Interviewer: The target is a eukaryotic serine/threonine-protein phosphatase, with this sequence: MSDLDRQIEQLKKCEPLKESEVKALCLKAMEILVEESNVQRVDAPVTICGDIHGQFYDMKELFKVGGDCPKTNYLFLGDFVDRGFYSVETFLLLLALKVRYPDRITLIRGNHESRQITQVYGFYDECLRKYGSVNVWRYCTDIFDYLSF

The starting design is a 63-residue minibinder: LVAIRVKSSKKSAEITLKDLSANIIILRVNDYDIIINIKGLRENKLEFRVGDEILEVEEIKKQ

Structure prediction before any mutation:
Amino acid sequence: MSDLDRQIEQLKKCEPLKESEVKALCLKAMEILVEESNVQRVDAPVTICGDIHGQFYDMKELFKVGGDCPKTNYLFLGDFVDRGFYSVETFLLLLALKVRYPDRITLIRGNHESRQITQVYGFYDECLRKYGSVNVWRYCTDIFDYLSF
Amino acid sequence: LVAIRVKSSKKSAEITLKDLSANIIILRVNDYDIIINIKGLRENKLEFRVGDEILEVEEIKKQ
């Protein structure tokens, strides 16, 4: 089993990755996102998902009823973070799935994917609490800049 | 969490997000734009004729 596949299984259990693993994941994701067009094209059939806001278990239920990521296409419309308790695990699972299945999942930037908003509505504080530093928040918010809107 | 499924009457159709607001999703499907009102999906599947294709749009309900 690859490290990425193990990390996906760990994230599916709502278990966060180590800080060093988050850094590596974000770097791989950046390489993919830099090469993608500003206009995202997705094949039907596709499941289009609205606001998640750290509701990890709602997102997990979505995958059960909407189908496994590699078997169907997903378009996430942003607002992954803030408000809910599991914004870290939510965003990292989506990012890991994006790196693993880049042609099957599309992530769009919402208004909550910003440094300013996340400092007010929960994601910054969640990262600080779970990791003890701002580094994970910085890695994640750097990725937000590469998402299309 | 609101989720919708978009299916095509043919094997596949390329879909691009054109616009997103609180209750409206505008998708470019091949060379046509469709406007989906999210509130309109709560009771019914919607069908859109896009050239010679028919798209079905429905809300995915959690269990």
């Amino acid at each position: 089993m690859s490290d990425l596949d193990r990390q996906i299984e760990q994230l599916k259990k709502c278990e966060p990755l180590k800080e060093s693993e988050v850094k590596a994941l974000c770097l791989k994701a950046m390489e993919i996102l830099v090469e993608e067009s500003n206009v995202q094209r997705v094949d039907a059939p596709v499941t289009i998902c609205g606001d998640i806001h750290g509701q990890f278990y709602d997102m997990k239920e979505l995958f059960k009823v909407g189908g496994d990521c590699p078997k169907t296409n997903y378009l996430f419309l942003g607002d992954f973070v803030d408000r809910g308790f599991y914004s870290v695990e939510t965003f990292l699972l989506l990012l890991a799935l994006k790196v693993r299945y880049p042609d099957r999942i599309t992530l769009i930037r919402g208004n909550h994917e910003s440094r300013q908003i996340t400092q007010v509505y929960g994601f910054y504080d969640e990262c600080l609490r779970k990791y003890g530093s701002v580094n994970v928040w910085r890695y994640c918010t750097d990725i937000f800049d590469y998402l299309s809107f | 969490l609101v989720a919708i499924r978009v299916k095509s009457s043919k094997k596949s159709a390329e879909i691009t997000l054109k616009d997103l607001s609180a209750n409206i999703i505008i998708l470019r499907v091949n060379d046509y734009d469709i406007i989906i009102n999210i509130k309109g999906l709560r009771e019914n599947k919607l069908e859109f004729r896009v050239g010679d294709e028919i798209l079905e749009v429905e809300e995915i309900k959690k269990q």

Where do they meet?

Designer: The binder's first strand pairs with the backbone of target V46, I48 and G50, and its second with V42 and A44. Its sixth strand lies by a target helix bearing D58, L62 and V65. All structures and binding effects here are model predictions, and experiments might show something different.

Interviewer: Take the starting design as the template, meaning the best so far. What does L1M do?

Designer: Binder L1, at the tip of the first strand, touches target I52, D58 and L62. With methionine, predicted affinity is lower. M1 keeps I52 and D58 but loses L62, so the flexible chain may settle less well in this setting. The template stays.

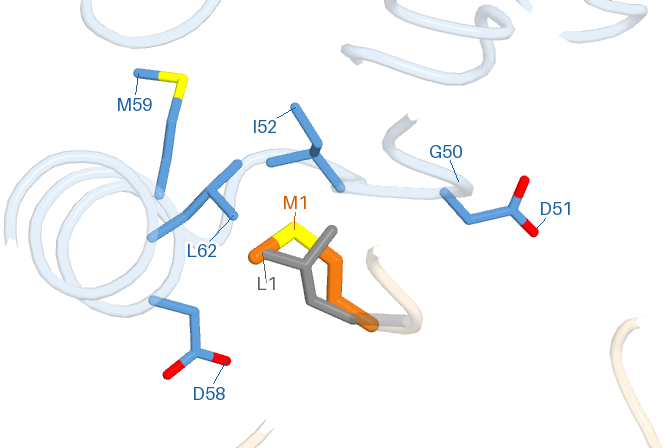
L1M beside target I52, D58 and L62, with the old side chain gray, the new one orange and target residues blue. Here and below, any dashes link polar atoms that lie close in one sampled model; the description keeps to bonds found in a majority of the models.

Interviewer: And K61F, in the sixth strand?

Designer: Binder K61 only grazes target V65. The substitution raises predicted affinity, and this variant becomes the template. F61 lies against target D58, E61, L62 and V65. Covering that helix face with a ring probably outweighs the loss of the salt bridge from binder K62 to target D58.

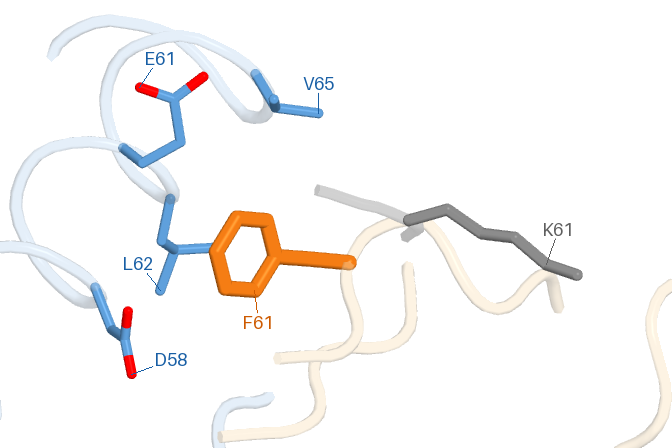
K61F with target D58, E61, L62 and V65.

Interviewer: What about I15V, in the second strand?

Designer: Binder I15 shares a backbone hydrogen bond with target V42 and rests against V42 and A44. Predicted affinity falls, so isoleucine stays. Valine keeps the bond but trades those side-chain contacts for V46, and being a carbon smaller, it may fill the space less well.

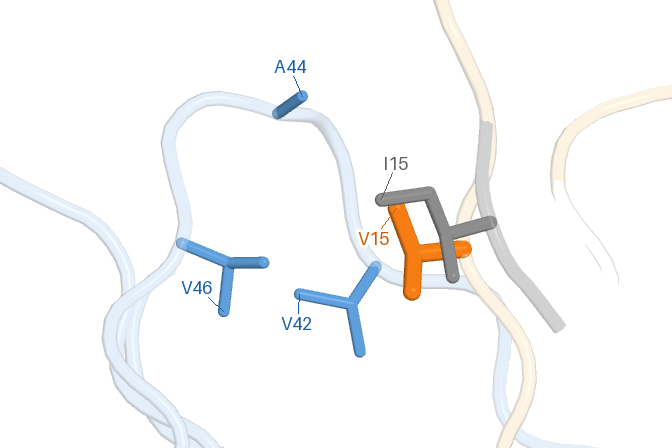
I15V with target V42, A44 and V46.

Interviewer: How does I60M fare?

Designer: Binder I60, in the sixth strand, brushes target T47, V65 and G66. The variant has far lower predicted affinity and is dropped. M60 settles against V65 while binder F61 loses it, suggesting that methionine disturbs its neighbour's fit.

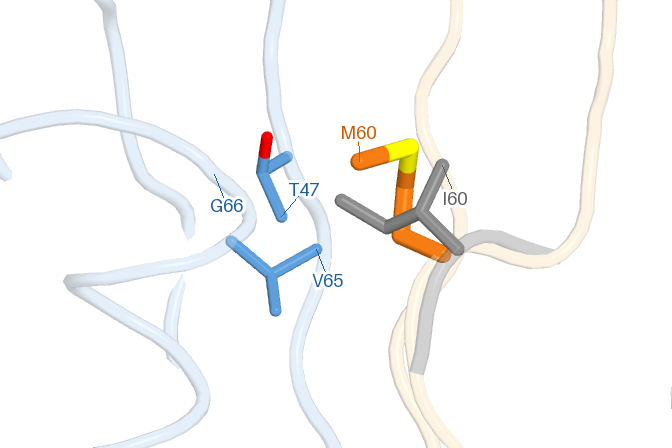
I60M with target T47, V65 and G66.

Interviewer: Suppose the substitution is I15T.

Designer: That again replaces the isoleucine against target V42 and A44. Predicted affinity is far lower, and the template stands. No reliable binding arrangement emerges, so I can only infer a cause: threonine resembles valine in shape, but brings a hydroxyl to a nonpolar patch.

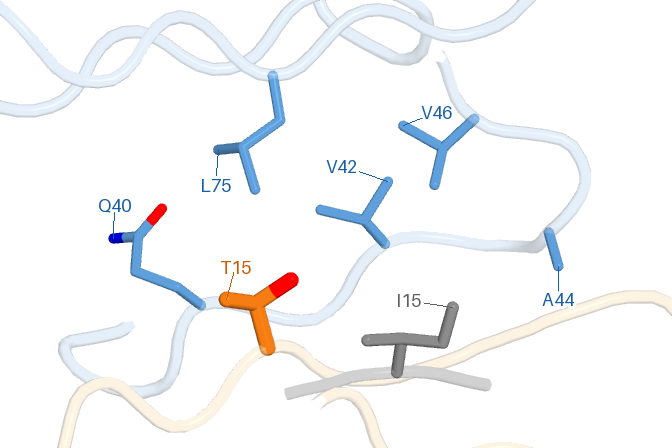
I15T laid onto the template's pose, with target Q40, V42, A44, V46 and L75.

Interviewer: What about S8D, A13L and I15E together?

Designer: Binder S8, in a loop, skims target A44, A13 bonds to the backbone of A44, and I15 touches V42 and A44. The combination lowers predicted affinity sharply and is discarded. Its placement is uncertain. Burying a charge at position 15 is a plausible cause, though the three substitutions aren't separated.

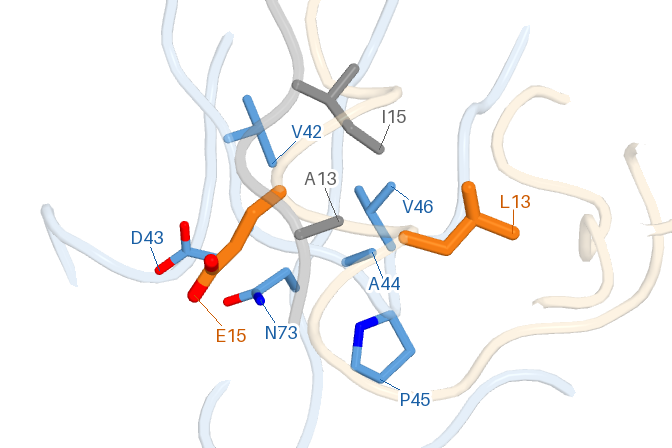
I15E and A13L laid onto the template's pose, with target V42, D43, A44, P45 and V46.

Interviewer: And S12N with L27R?

Designer: Binder S12, in the second strand, is just within reach of target A44, and L27, in the third, meets I48. Predicted affinity drops a long way, so neither is kept. The model finds no dependable way to dock this variant. Arginine may suit the nonpolar surroundings of I48 poorly, but asparagine could contribute too.

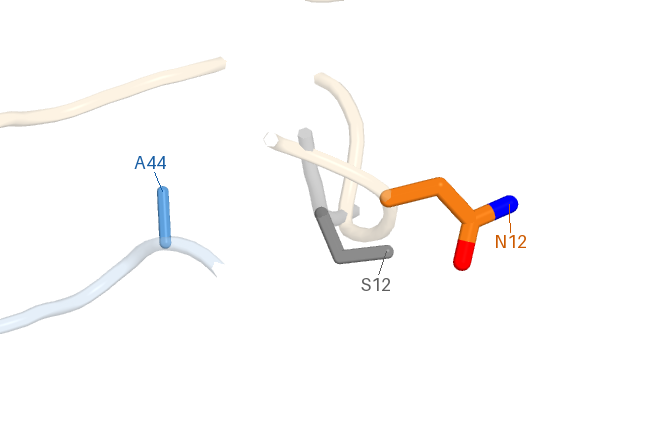
S12N laid onto the template's pose, with target A44.

Interviewer: What happens with I15L?

Designer: The isoleucine on target V42 and A44 gives way to its isomer. Predicted affinity is higher, making this the template. L15 keeps the same partners, while binder L17 gains target L75 and loses I108, and binder L27 loses I48. Leucine preserves the nonpolar bulk and perhaps fits better, though the contacts don't clearly explain the gain.

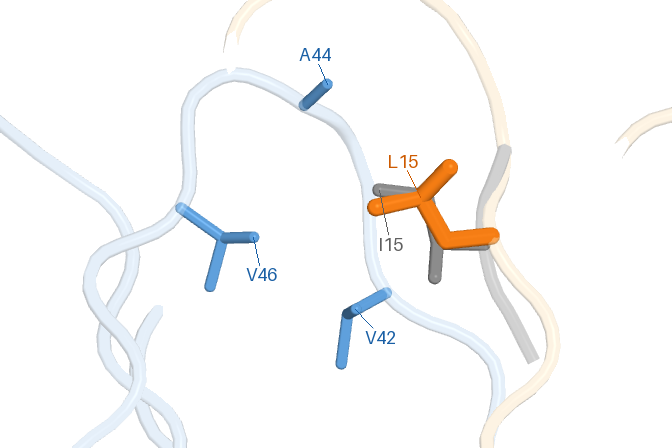
I15L with target V42, A44 and V46.

Interviewer: How about L1M with L15I?

Designer: Binder L1 now touches target G50, D58 and L62, and L15 touches V42 and A44. The pair gives far lower predicted affinity, and the template holds. M1 reaches D51, I52, D58 and L62, but I15 loses side-chain contact with V42, and binder R5 loses a hydrogen bond to target T47. Both substitutions go in directions already disfavored singly, so their costs may add.

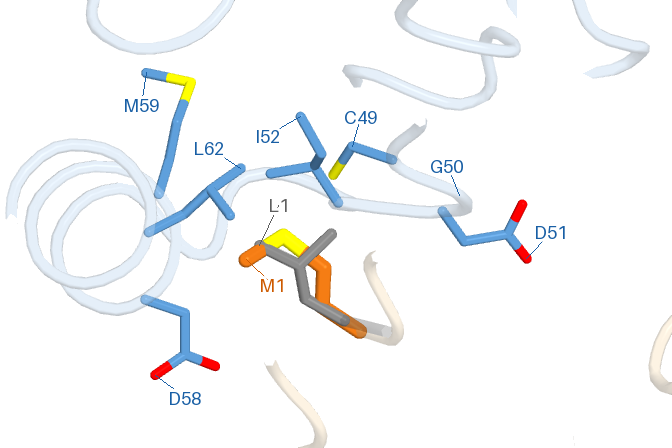
L1M with target G50, D51, I52, D58 and L62.

Interviewer: What does F61V do?

Designer: Binder F61 spans target D58, E61, L62 and V65. With valine, predicted affinity is much lower, so phenylalanine remains. V61 hardly reaches L62, and binder L1 loses that residue too. Being nonpolar seems insufficient here without the size to cover the helix.

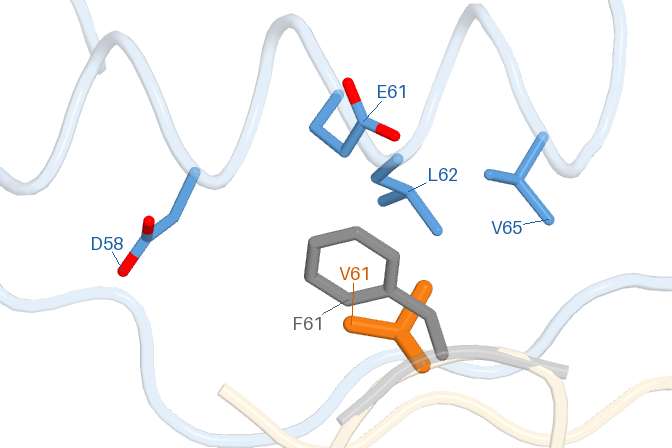
F61V with target D58, E61, L62 and V65.

Interviewer: Consider V2F, A13L and L15I together.

Designer: Binder V2 bonds to the backbone of target G50, A13 to that of A44, and L15 to that of V42, while also touching V42 and A44. Predicted affinity rises, and all three enter the template. F2 keeps its bond and lies over G50 and D51. The second strand shifts register: L13 now bonds to V42 and covers A44, while I15 bonds to Q40 and touches V42 and L75. Binder L1 also gains target Q55 and M59. The shift may explain why isoleucine is acceptable again, but no single substitution can be credited.

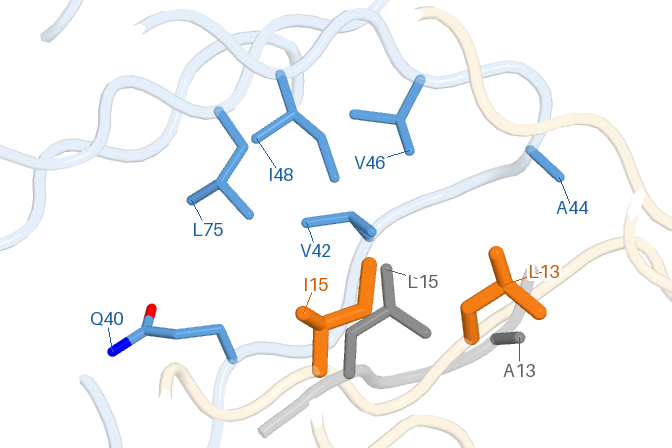
L15I and A13L, with the old binder laid onto the new pose, beside target Q40, V42, A44 and L75.

Interviewer: What about L1Q, F2K and S12P?

Designer: Binder L1 makes a backbone hydrogen bond to target D51 and touches D51, I52, Q55, D58, M59 and L62. F2 covers G50 and D51, and S12 hydrogen-bonds to R41. Far lower predicted affinity rules this variant out. Q1 retains only D51 and I52, K2 only its backbone bond to G50, and P12 loses R41. Lost nonpolar packing and a proline within a strand could both matter.

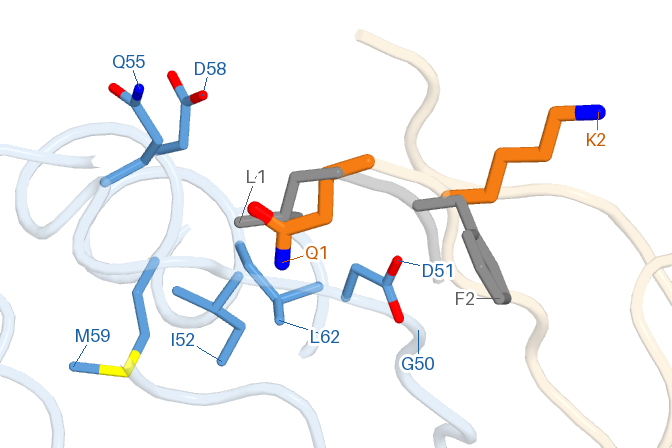
L1Q and F2K with target G50, D51, I52, M59 and L62.

Interviewer: And S12I alone?

Designer: That replaces the serine hydrogen-bonded to target R41. Predicted affinity is about the same, so the template is unchanged. I12 leans against R41 instead, which suggests that the hydrogen bond is dispensable.

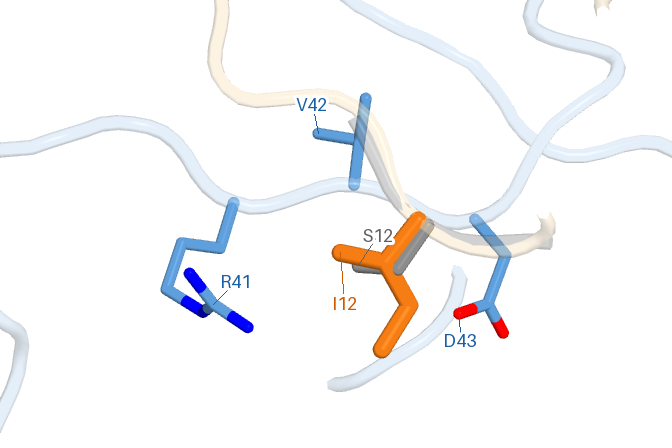
S12I with target R41, V42 and D43.

Interviewer: How do L1H and S12T fare together?

Designer: Binder L1 fills the hollow between target D51 and L62, and S12 bonds to R41. This pairing is lower in predicted affinity and is set aside. T12 touches R41 and hydrogen-bonds to D43, while H1 loses Q55, M59, L62 and the bond to D51. Since position 12 tolerates isoleucine, the polar histidine is the likelier cause.

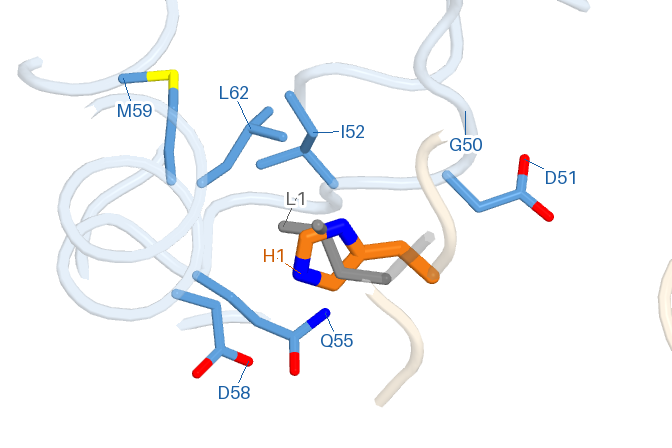
L1H with target D51, I52, Q55, D58, M59 and L62.

Interviewer: What if it is L1I?

Designer: The leucine in that same hollow becomes its isomer. Predicted affinity hardly moves, and the template keeps leucine. I1 loses Q55 and the bond to D51 but still touches D51, I52, D58, M59 and L62. Preserving that packing appears to be enough.

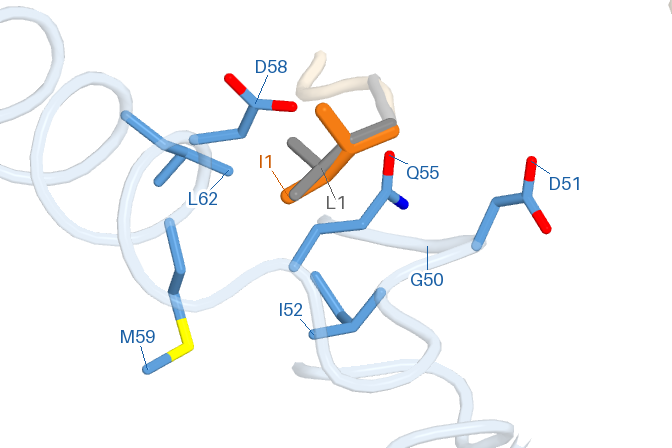
L1I with target D51, I52, Q55, D58, M59 and L62.

Interviewer: And L1M with E59L?

Designer: Binder L1 has those same partners, from target D51 to L62, while binder E59, in the sixth strand, has no lasting target contact. Predicted affinity is higher, and both are carried forward. M1 keeps all of leucine's contacts, binder F2 gains target C49, and L59 stays off the interface. Methionine may suit the rearranged interface better than the earlier ones, or L59 may steady the binder's sheet. The contacts don't settle it.

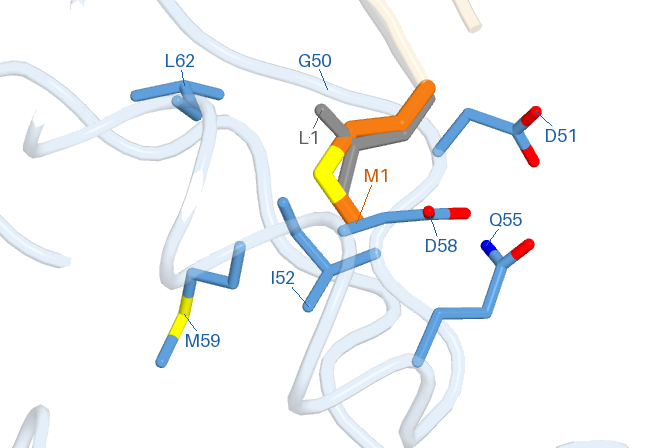
L1M with target D51, I52, Q55, D58, M59 and L62.

Interviewer: What about N23D and K45P?

Designer: Both sit in binder loops, without persistent contact with the target. Predicted affinity stays roughly level, and the template stays too. The new residues also make no lasting contact, and the gains and losses elsewhere seem to balance.

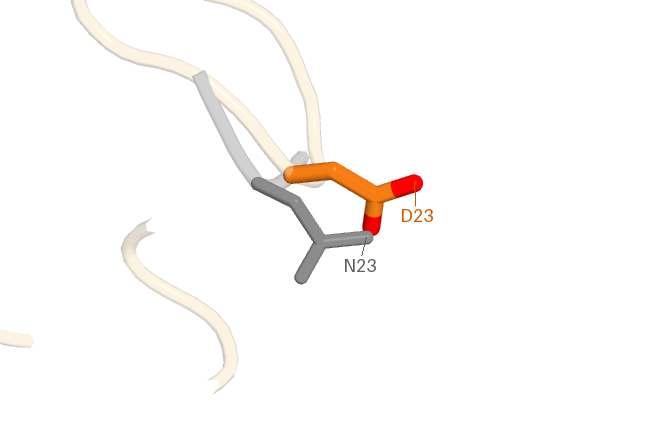
N23D, with no target residue close enough to be drawn.

Interviewer: Take F2P, A3V and S12I.

Designer: Binder F2 covers target C49 and G50 and bonds to G50, A3 touches L62, and S12 now only skirts R41, V42 and D43. The result is much lower predicted affinity, so none is kept. P2 retains G50 but loses C49, V3 still meets L62, and I12 rests on R41. Binder M1 loses Q55, D58 and its bond to D51. S12I is neutral in an earlier template, so proline or the bulkier valine probably unsettles the strand's tip.

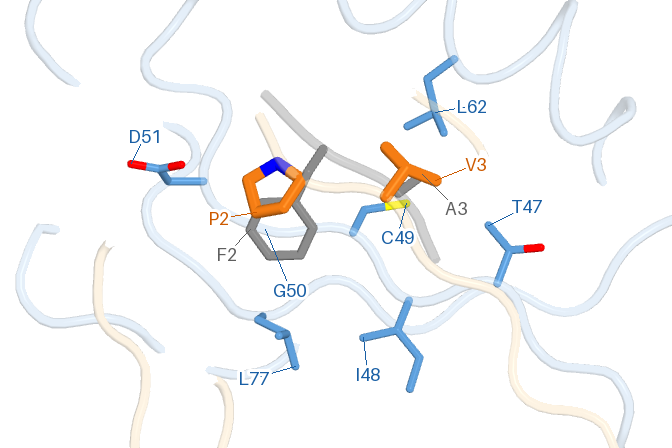
F2P and A3V with target C49, G50, D51 and L62.

Interviewer: And L13M?

Designer: Binder L13 bonds to the backbone of target V42 and covers A44. Predicted affinity is essentially unchanged, and leucine stays. M13 makes the same contacts, so either nonpolar chain seems to serve.

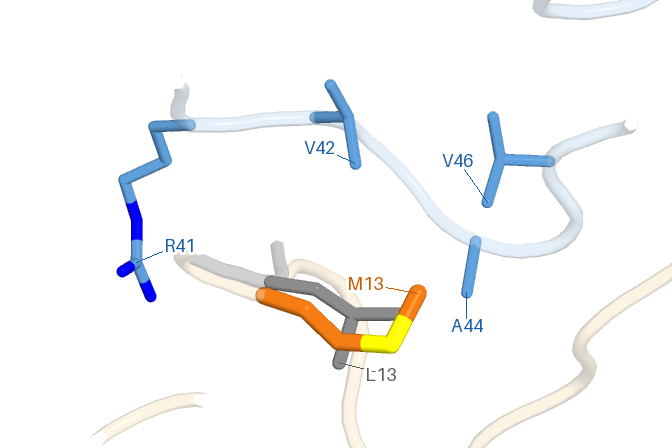
L13M with target R41, V42, A44 and V46.

Interviewer: Which design is best overall?

Designer: The template carrying L1M, V2F, A13L, E59L and K61F, with position 15 back at isoleucine. Its predicted affinity is far higher than the starting design's, and its interface is modelled with confidence. Its sequence is: MFAIRVKSSKKSLEITLKDLSANIIILRVNDYDIIINIKGLRENKLEFRVGDEILEVELIFKQ

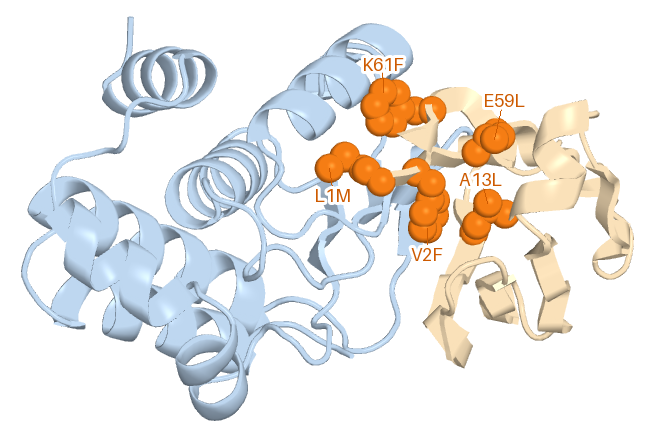
The final complex, target pale blue and binder pale orange, with side chains that differ from the start as orange spheres.

Interviewer: So what does this target want from a binder?

Designer: The predictions favor two paired strands backed by nonpolar side chains. Binder F2, I4 and V6 bond to the backbone of target G50, I48 and V46, while binder K11, L13 and I15 bond to A44, V42 and Q40. Around them, binder E14 forms a salt bridge with target R41, R5 hydrogen-bonds to T47 and G66, and L17 and L20 cover L77, though these go untested.

Position 1 favors a sizeable nonpolar chain reaching target I52, M59 and L62: leucine, isoleucine or, depending on context, methionine. Position 61 favors a large ring against the helix. The best design also has phenylalanine at 2 over target C49 and G50, and leucine at 13 over A44, where methionine does as well. Position 15 favors leucine or isoleucine against target V42, depending on the strand's register.

The predictions argue against small or polar residues at 15, valine at 61 and methionine at 60. With less certainty, since these come in combinations, they also disfavor polar residues at 1 and 2, arginine at 27 and proline in the pairing strands.